The starting design is a 116-residue nanobody that sits against a response regulator transcription factor from Actinomycetes, using all three CDR loops and part of its framework. Every structure and binding outcome here comes from prediction, and nothing has been measured.

Target sequence: ATPAGNRARELARLAGQRSPGSTTGGQVELTAREREVARLAAQGLRTRDIAGRLRVSPRTVDTHLAHIYGKLGVSSRVELVRLLSVAP

Starting nanobody: EVQLVESGGGLVQAGGSLRLSCAASGSISDITNEGWYRQAPGKQRVVVASINTLGRTNYSNSVKGRFTISRDNAKNTVYLQMNSLKPEDTAVYYCWLLTRDLDFYWGQGTQVTVSS

In silico complex, binder last:
């Protein structure tokens, strides 16, 4: 994640993009950590490399990937990369 | 930057149909996911339907078989066909989209009111 990306998410939160008591953001919008994991996975980094980069366990990365897959309607790393990458 | 324009809401009798449209415009790189959520008075927002560019659709259990999401890539527009409407479907419906950069956008909403 970049500083600009973190500020944009914070400004959106302050502007009320999340409704009070809403879980809709959690159903479709990725959390900040999920965005970081998704971006690294789309760049081709493997779970172990993502875990090292973010200083978390590989199991934590797998948990994030499972949530990312559900939110994006994909069932595999191959589909995630296909969804998030421009086809050659 | 990105603008989402919803249309098609209104007042309809139970058992009736409405078709919502959501046109996206502005500096959109690539849309990966689109959908609709709704918020009824006093309730939390819930996702109603979604579609991604791989062709996968998802529906909440409360609308399966009655609502159909589709998109027109040439017009950059997503639709929600709502059939067999019930008073429980009364809500503000918002379209949303997610870009390849994982940026999330949502519209101002359109009111759907289903009278018994």
């Amino acid at each position: 994640a970049t500083p600009a990306g973190n500020r944009a998410r914070e400004l959106a939160r302050l502007a009320g993009q999340r409704s009070p008591g809403s879980t809709t953001g959690g159903q479709v919008e990725l959390t900040a950590r999920e965005r970081e994991v998704a971006r690294l996975a789309a760049q081709g980094l493997r779970t172990r490399d993502i875990a090292g980069r973010l200083r978390v366990s590989p199991r934590t990365v797998d948990t994030h990937l499972a949530h990312i897959y559900g939110k994006l309607g994909v069932s595999s790393r191959v589909e995630l990369v296909r969804l998030l990458s421009v086809a050659p | 930057e990105v603008q989402l324009v919803e249309s098609g809401g209104g007042l309809v009798q139970a058992g009736g149909s409405l078709r919502l449209s959501c046109a996206a415009s502005g500096s959109i790189s690539d849309i990966t996911n689109e959908g609709w959520y709704r918020q009824a008075p006093g309730k939390q927002r819930v996702v109603v339907a979604s579609i991604n560019t791989l062709g996968r659709t998802n529906y909440s259990n409360s609308v399966k078989g009655r609502f159909t999401i589709s998109r027109d890539n040439a017009k950059n527009t997503v639709y929600l066909q709502m059939n067999s409407l019930k008073p429980e479907d009364t809500a503000v419906y918002y379209c949303w989209l997610l870009t390849r950069d994982l940026d999330f956008y949502w519209g101002q909403g359109t009111q759907v009111t289903v009278s018994s």

Numbering runs sequentially along each chain, not by an antibody scheme. CDR1 and CDR2 gather around target L72 and L83, with a salt bridge from binder R56 to target E79. CDR3 reaches target V28, E29, L30, R35, R39 and the stretch from L84 to V86. Each step alters the incumbent, the best design so far.

What happens with T32->I and T53->I? In CDR1, T32 rests on target L83, which T53 in CDR2 only grazes.

Result: The pair is expected to help, and this becomes the incumbent. The pose shifts, and both isoleucines lie against target L83, whose greasy side chain probably suits them better than it suits threonine.

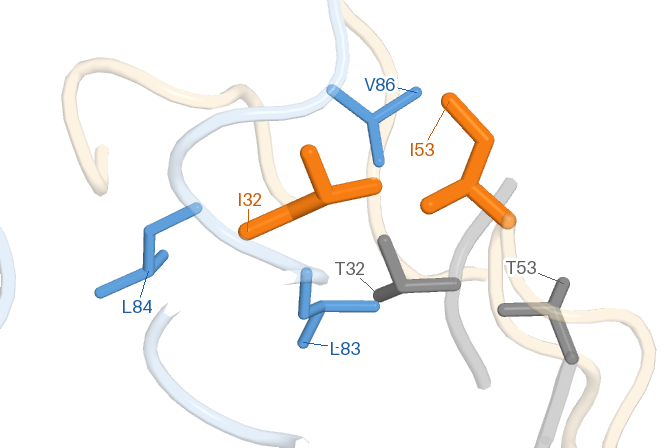
T32->I and T53->I near target L83, L84 and V86, with old side chains gray, new ones orange and target residues blue. Each close-up shows one of several predicted models, with close polar atoms joined by dashes; some don't hold up in repeat predictions, and the text doesn't count them.

How about L102->I and Y105->F in CDR3? L102 lies against target L30, R35 and R39, while Y105 brushes target R7.

Result: This is expected to hurt badly. I102 keeps target R35 and R39 but trades L30 for A38, and F105 finds no lasting contact. Leucine's shape may fit better, though neither substitution is tested alone.

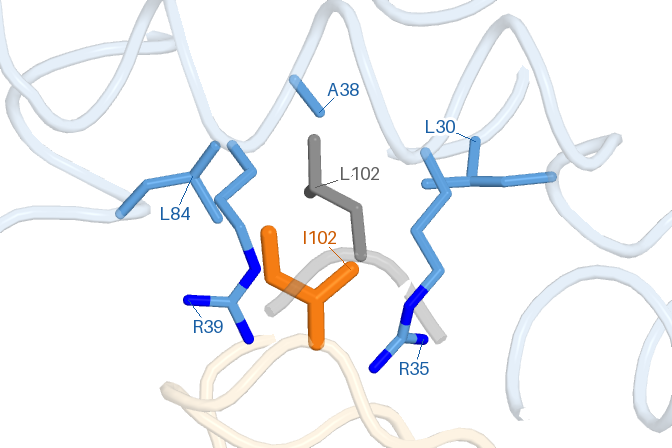
L102->I among target L30, R35, A38 and R39.

What do R100->W and L102->Q do in CDR3? R100 touches target L84 and V86 and hydrogen-bonds to the latter's backbone. L102 meets target L30, R35 and R39.

Result: They are expected to hurt greatly. The variant cannot be placed reliably, so there are no contacts to explain why.

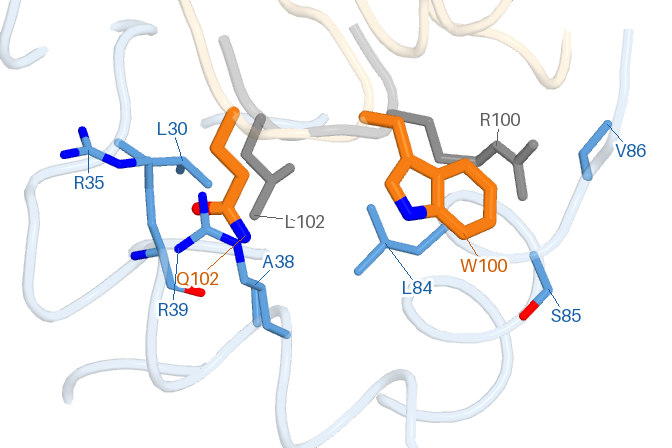
R100->W and L102->Q laid onto the earlier pose, near target L30, R35, L84 and V86.

What about L102->R with D103->P? L102 again starts against target L30, R35 and R39, while its neighbor D103 has no regular partner.

Result: The combination is expected to hurt severely. R102 makes a backbone hydrogen bond to target R35 but loses leucine's packing. A positive charge may sit poorly near the target's arginines, and proline could distort the loop.

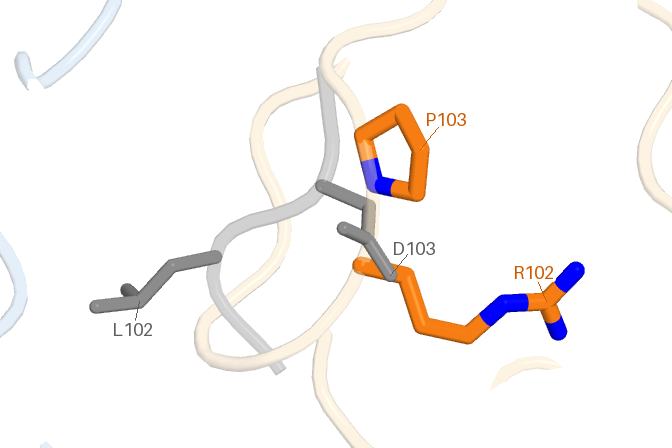
L102->R and D103->P, with the old binder laid onto the new pose.

How do L98->Y and D103->G fare in CDR3? L98 skims target L72, and D103 holds nothing steadily.

Result: Little change is expected, so the incumbent stays. Y98 contacts target L30 and L72 and hydrogen-bonds to the target backbone at V28 and L30. The contacts do not explain why this brings no gain.

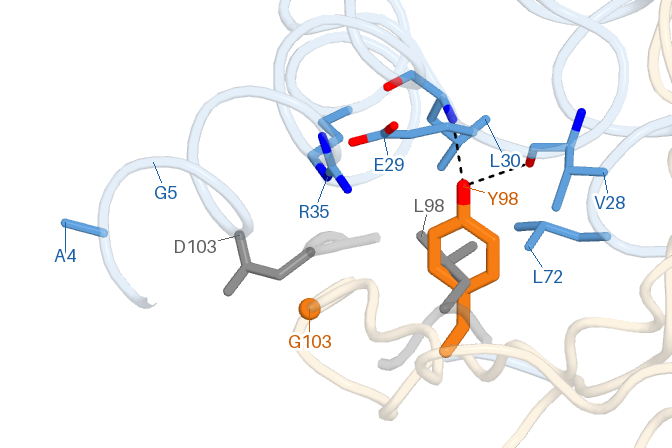
L98->Y and D103->G near target V28, L30 and L72.

What follows from N33->E and I53->V? In CDR1, N33 touches target L72 and hydrogen-bonds to the backbone of target K71. I53 leans on target L83.

Result: This step is expected to hurt. E33 stays on target L72 without the hydrogen bond, and V53 hardly reaches target L83. Both a charge beside leucine and a shorter side chain are plausible costs.

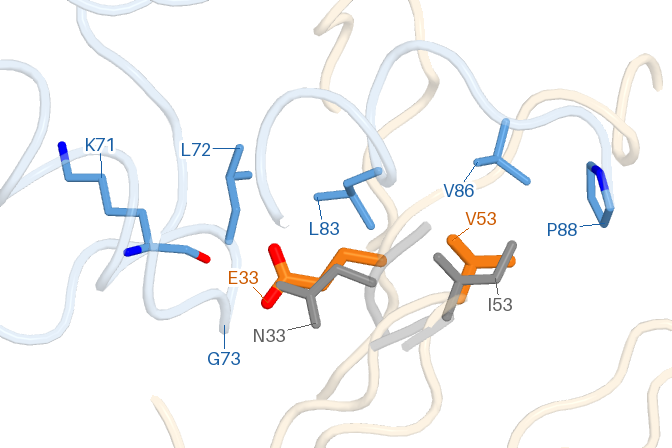
N33->E and I53->V near target K71, L72 and L83.

And N33->I with L98->I? N33 has its hydrogen bond to target K71 and rests on target L72, which L98 only brushes.

Result: Together they are expected to help, and both are carried forward. The hydrogen bond goes, but both isoleucines press against target L72. Better nonpolar packing probably outweighs the lost bond.

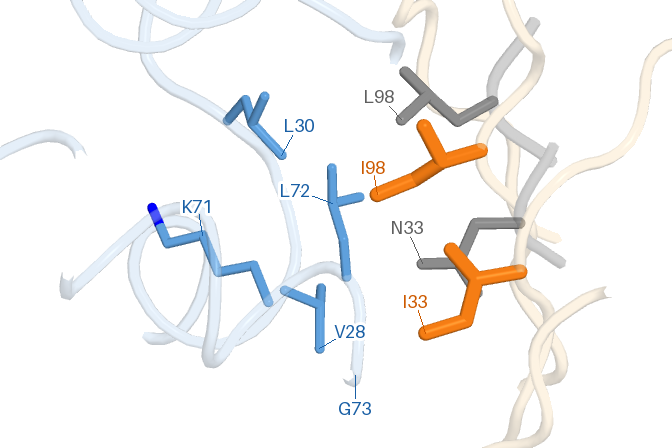
N33->I and L98->I near target V28, L30, K71 and L72.

What comes of E34->M and D101->G? E34 in CDR1 has no stable target contact, and D101 in CDR3 hydrogen-bonds through its backbone to target R39.

Result: The effect is expected to be neutral, and neither is kept. M34 remains unengaged and G101 preserves the bond, which presumably needs no side chain.

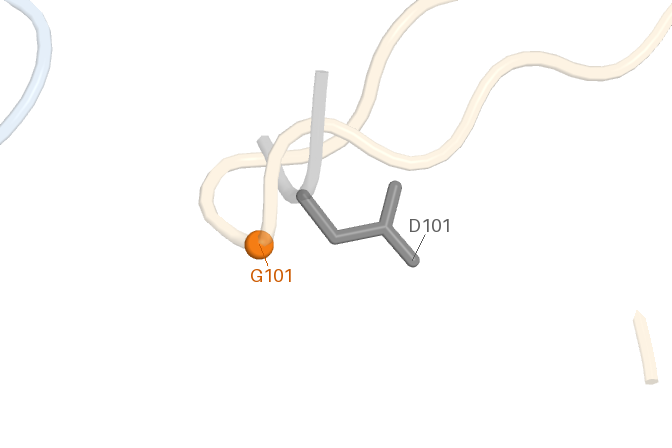
D101->G in close-up.

What if E34->M comes with T57->I in CDR2? Neither original residue consistently touches the target.

Result: No real difference is expected, and the incumbent stands. The new side chains find no partner either, which likely explains it.

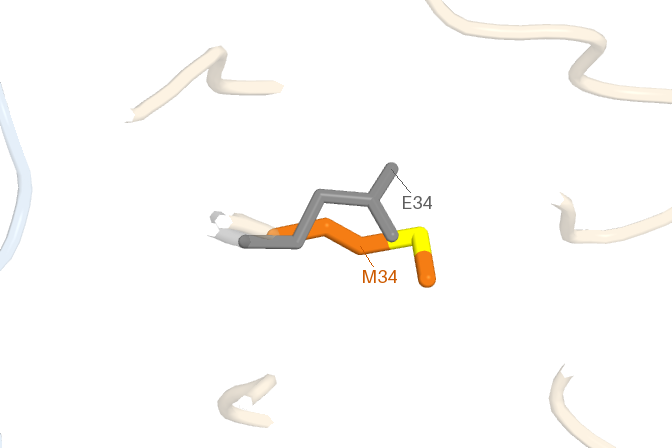
E34->M in close-up.

Where do R56->I and Y105->T lead? R56 in CDR2 forms the salt bridge to target E79, while Y105 now has no steady partner.

Result: They are expected to hurt a great deal. I56 merely grazes target G73 and E79, T105 stays unengaged, and binder R100 loses a hydrogen bond to the backbone of target L83. The missing charge pair is the likeliest cause.

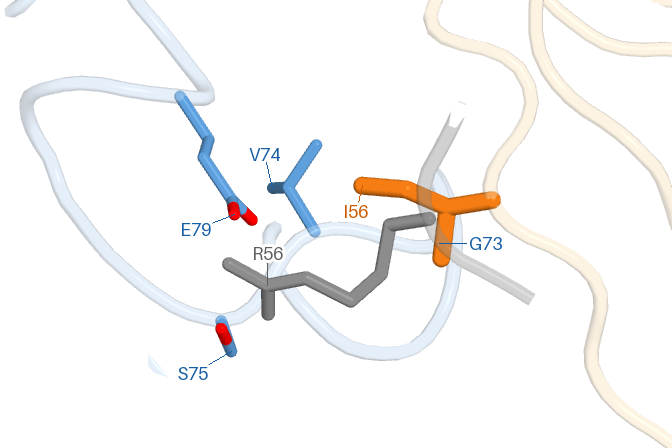
R56->I beside target G73 and E79.

How about L54->D and F104->K? L54 in CDR2 lies against target R82 and L83, and F104 in CDR3 covers target V28 and E29.

Result: This pair is expected to hurt badly. No trustworthy pose emerges, though charging two nonpolar packing positions is a plausible reason.

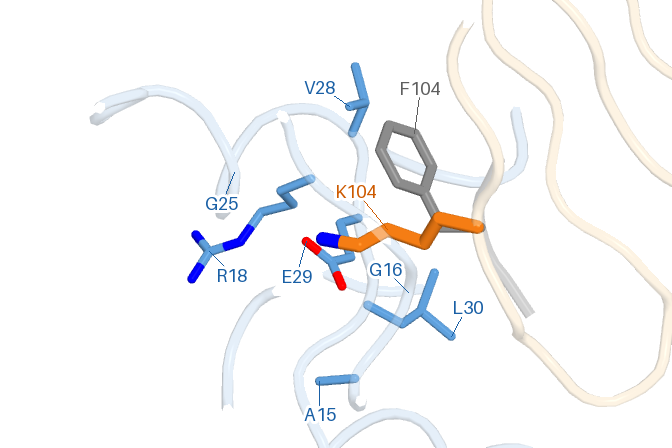
F104->K laid onto the earlier pose, near target V28, E29 and L30.

What do I33->L and F104->D bring? I33 sits on target L72, and F104 on target V28 and E29.

Result: These are expected to hurt considerably. L33 retains target L72, but binder I98 slips off it. D104 gains a salt bridge to target R35 while sitting close to the negative target E29. Repulsion and lost aromatic packing probably outweigh the bridge.

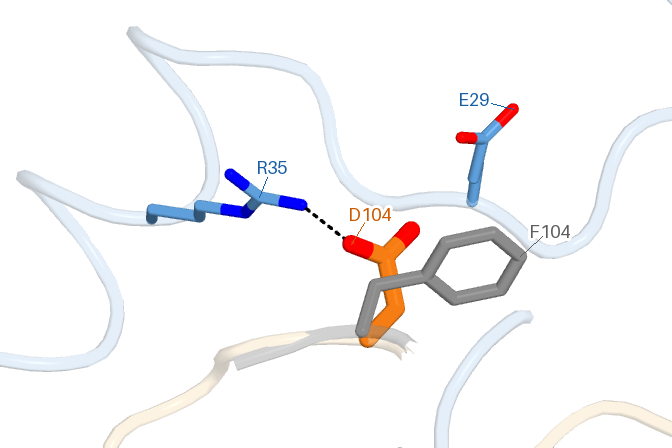
F104->D near target E29 and R35, with the old binder laid onto the new pose.

What happens with R56->V and W96->K? R56 pairs with target E79, and W96 in CDR3 rests on target V28.

Result: The step is expected to hurt severely. V56 loses the bridge, K96 just brushes target K71, and binder N52 loses its hydrogen bonds to the backbone of target L72 and G73. A new salt bridge from binder D103 to target R35 apparently cannot compensate.

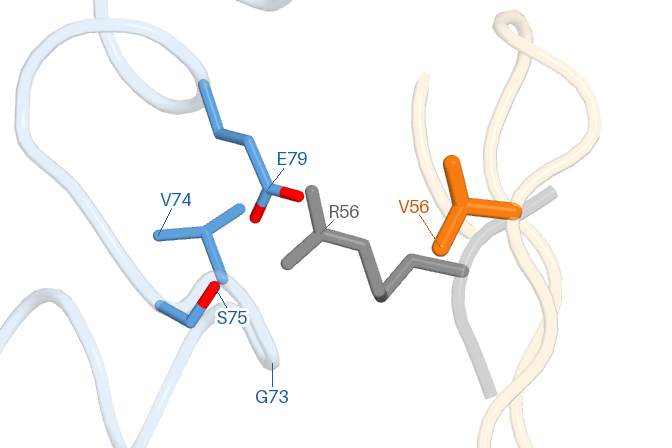
R56->V near target G73, V74, S75 and E79.

How do I33->L and I53->T play out? The two isoleucines contact target L72 and L83, respectively.

Result: They are expected to hurt. L33 keeps its contact, but T53 scarcely reaches target L83 and binder I98 loses target L72. Thinner packing on both leucines is the likely cost.

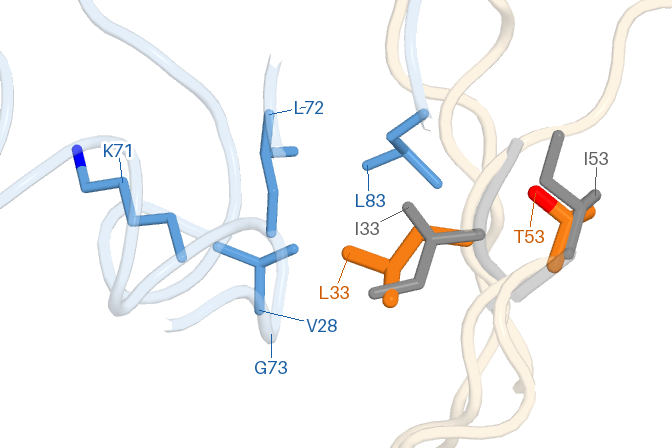
I33->L and I53->T near target L72 and L83.

What about I98->L with F104->E? I98 presses on target L72, and F104 on target V28 and E29.

Result: This is expected to hurt greatly. L98 only skims target L72, while E104 gives up target V28 and remains against the like-charged target E29. Lost packing and repulsion again seem responsible.

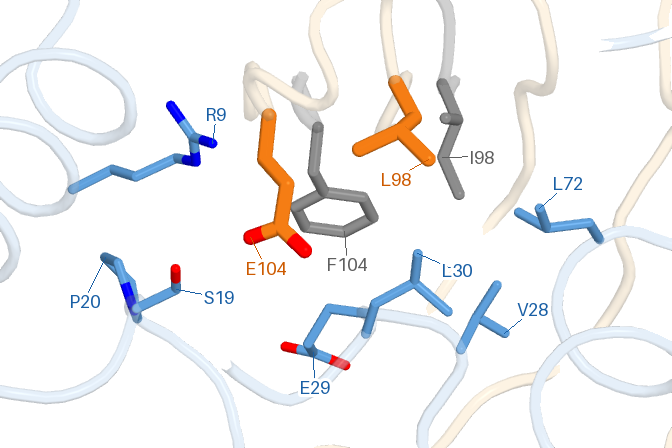
F104->E and I98->L near target V28, E29 and L72.

And L54->F with F104->D? L54 touches target R82 and L83, while F104 touches target V28 and E29.

Result: The two are expected to hurt substantially. F54 adds target V74, but binder N52 and I98 lose their packing. D104 again bridges to target R35 close to target E29, and its earlier showing makes it the stronger suspect.

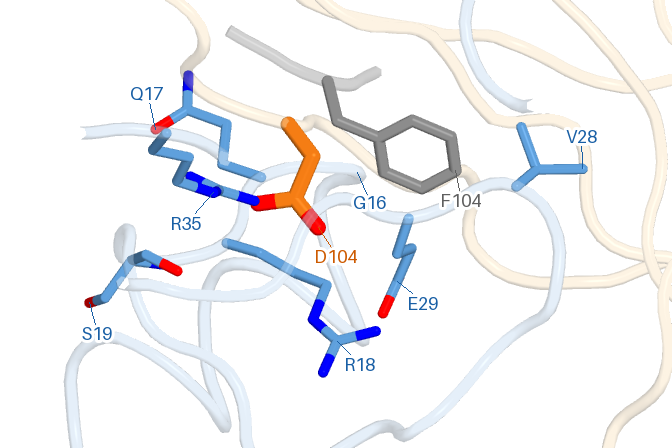
F104->D near target V28, E29 and R35.

What follows from I32->L and R100->V? I32 leans on target L83. R100 hydrogen-bonds to that residue's backbone and lies against target L84.

Result: The substitutions are expected to hurt. L32 holds on to target L83, whereas V100 contacts target A87 instead of arginine's partners. Valine's short side chain cannot make the hydrogen bond, which may account for the drop.

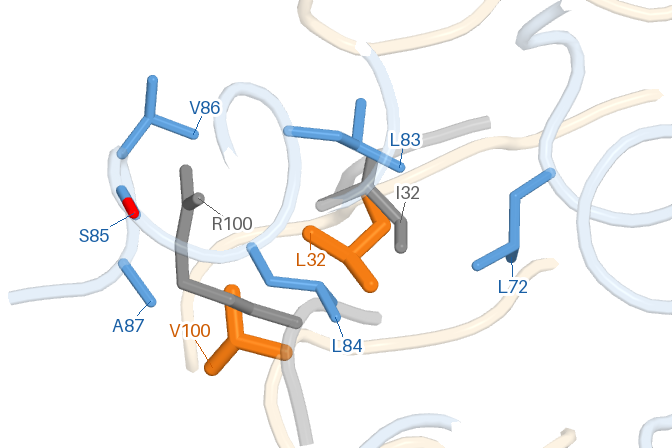
R100->V and I32->L near target L83, L84 and A87.

What if I32->L is paired with L54->V? I32 and L54 both touch target L83, and L54 also meets target R82.

Result: This is expected to hurt badly. The nanobody adopts a different pose, with L32 on target V86 and V54 grazing target S85 and V86. The cluster around target L83 may depend on shape as well as greasiness.

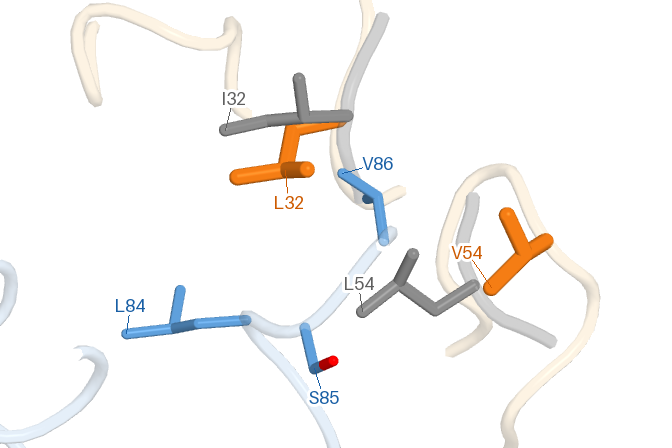
L54->V and I32->L near target L84, S85 and V86, with the old binder laid onto the new pose.

The best design overall carries T32->I, N33->I, T53->I and L98->I. It is predicted to bind far better than the start, with a confidently modelled interface.

Final nanobody: EVQLVESGGGLVQAGGSLRLSCAASGSISDIIIEGWYRQAPGKQRVVVASINILGRTNYSNSVKGRFTISRDNAKNTVYLQMNSLKPEDTAVYYCWLITRDLDFYWGQGTQVTVSS

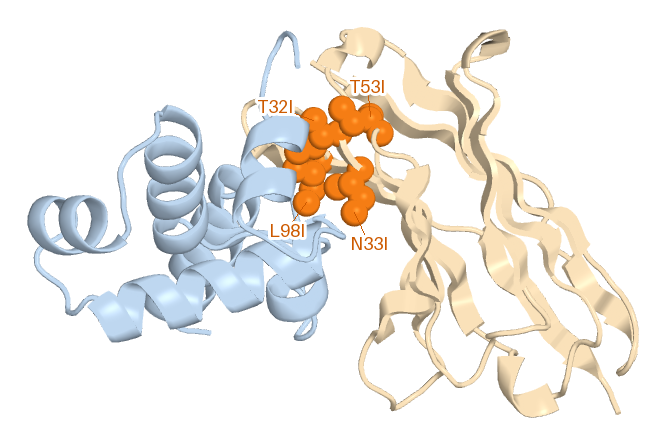
The final complex, with the target pale blue, the binder pale orange and side chains that differ from the start as orange spheres.

The predictions favor snug nonpolar cover for two target leucines: binder I32, I53 and L54 around L83, and binder I33 and I98 against L72. They also favor keeping the binder's aromatic W96 and F104 on target V28, and its L102 against target L30 and R35. The polar anchors to preserve are binder R56, paired with target E79, and binder N52 and R100, which hydrogen-bond to the target backbone. Binder positions 34, 57 and 101 appear more tolerant.

Because substitutions come in pairs, individual roles remain inferences. With that caveat, the predictions argue against charges at binder positions 33, 54, 96, 102 and especially 104, and against shortening 53, 54, 56 or 100. They also caution against treating leucine and isoleucine as interchangeable where the binder packs against this target.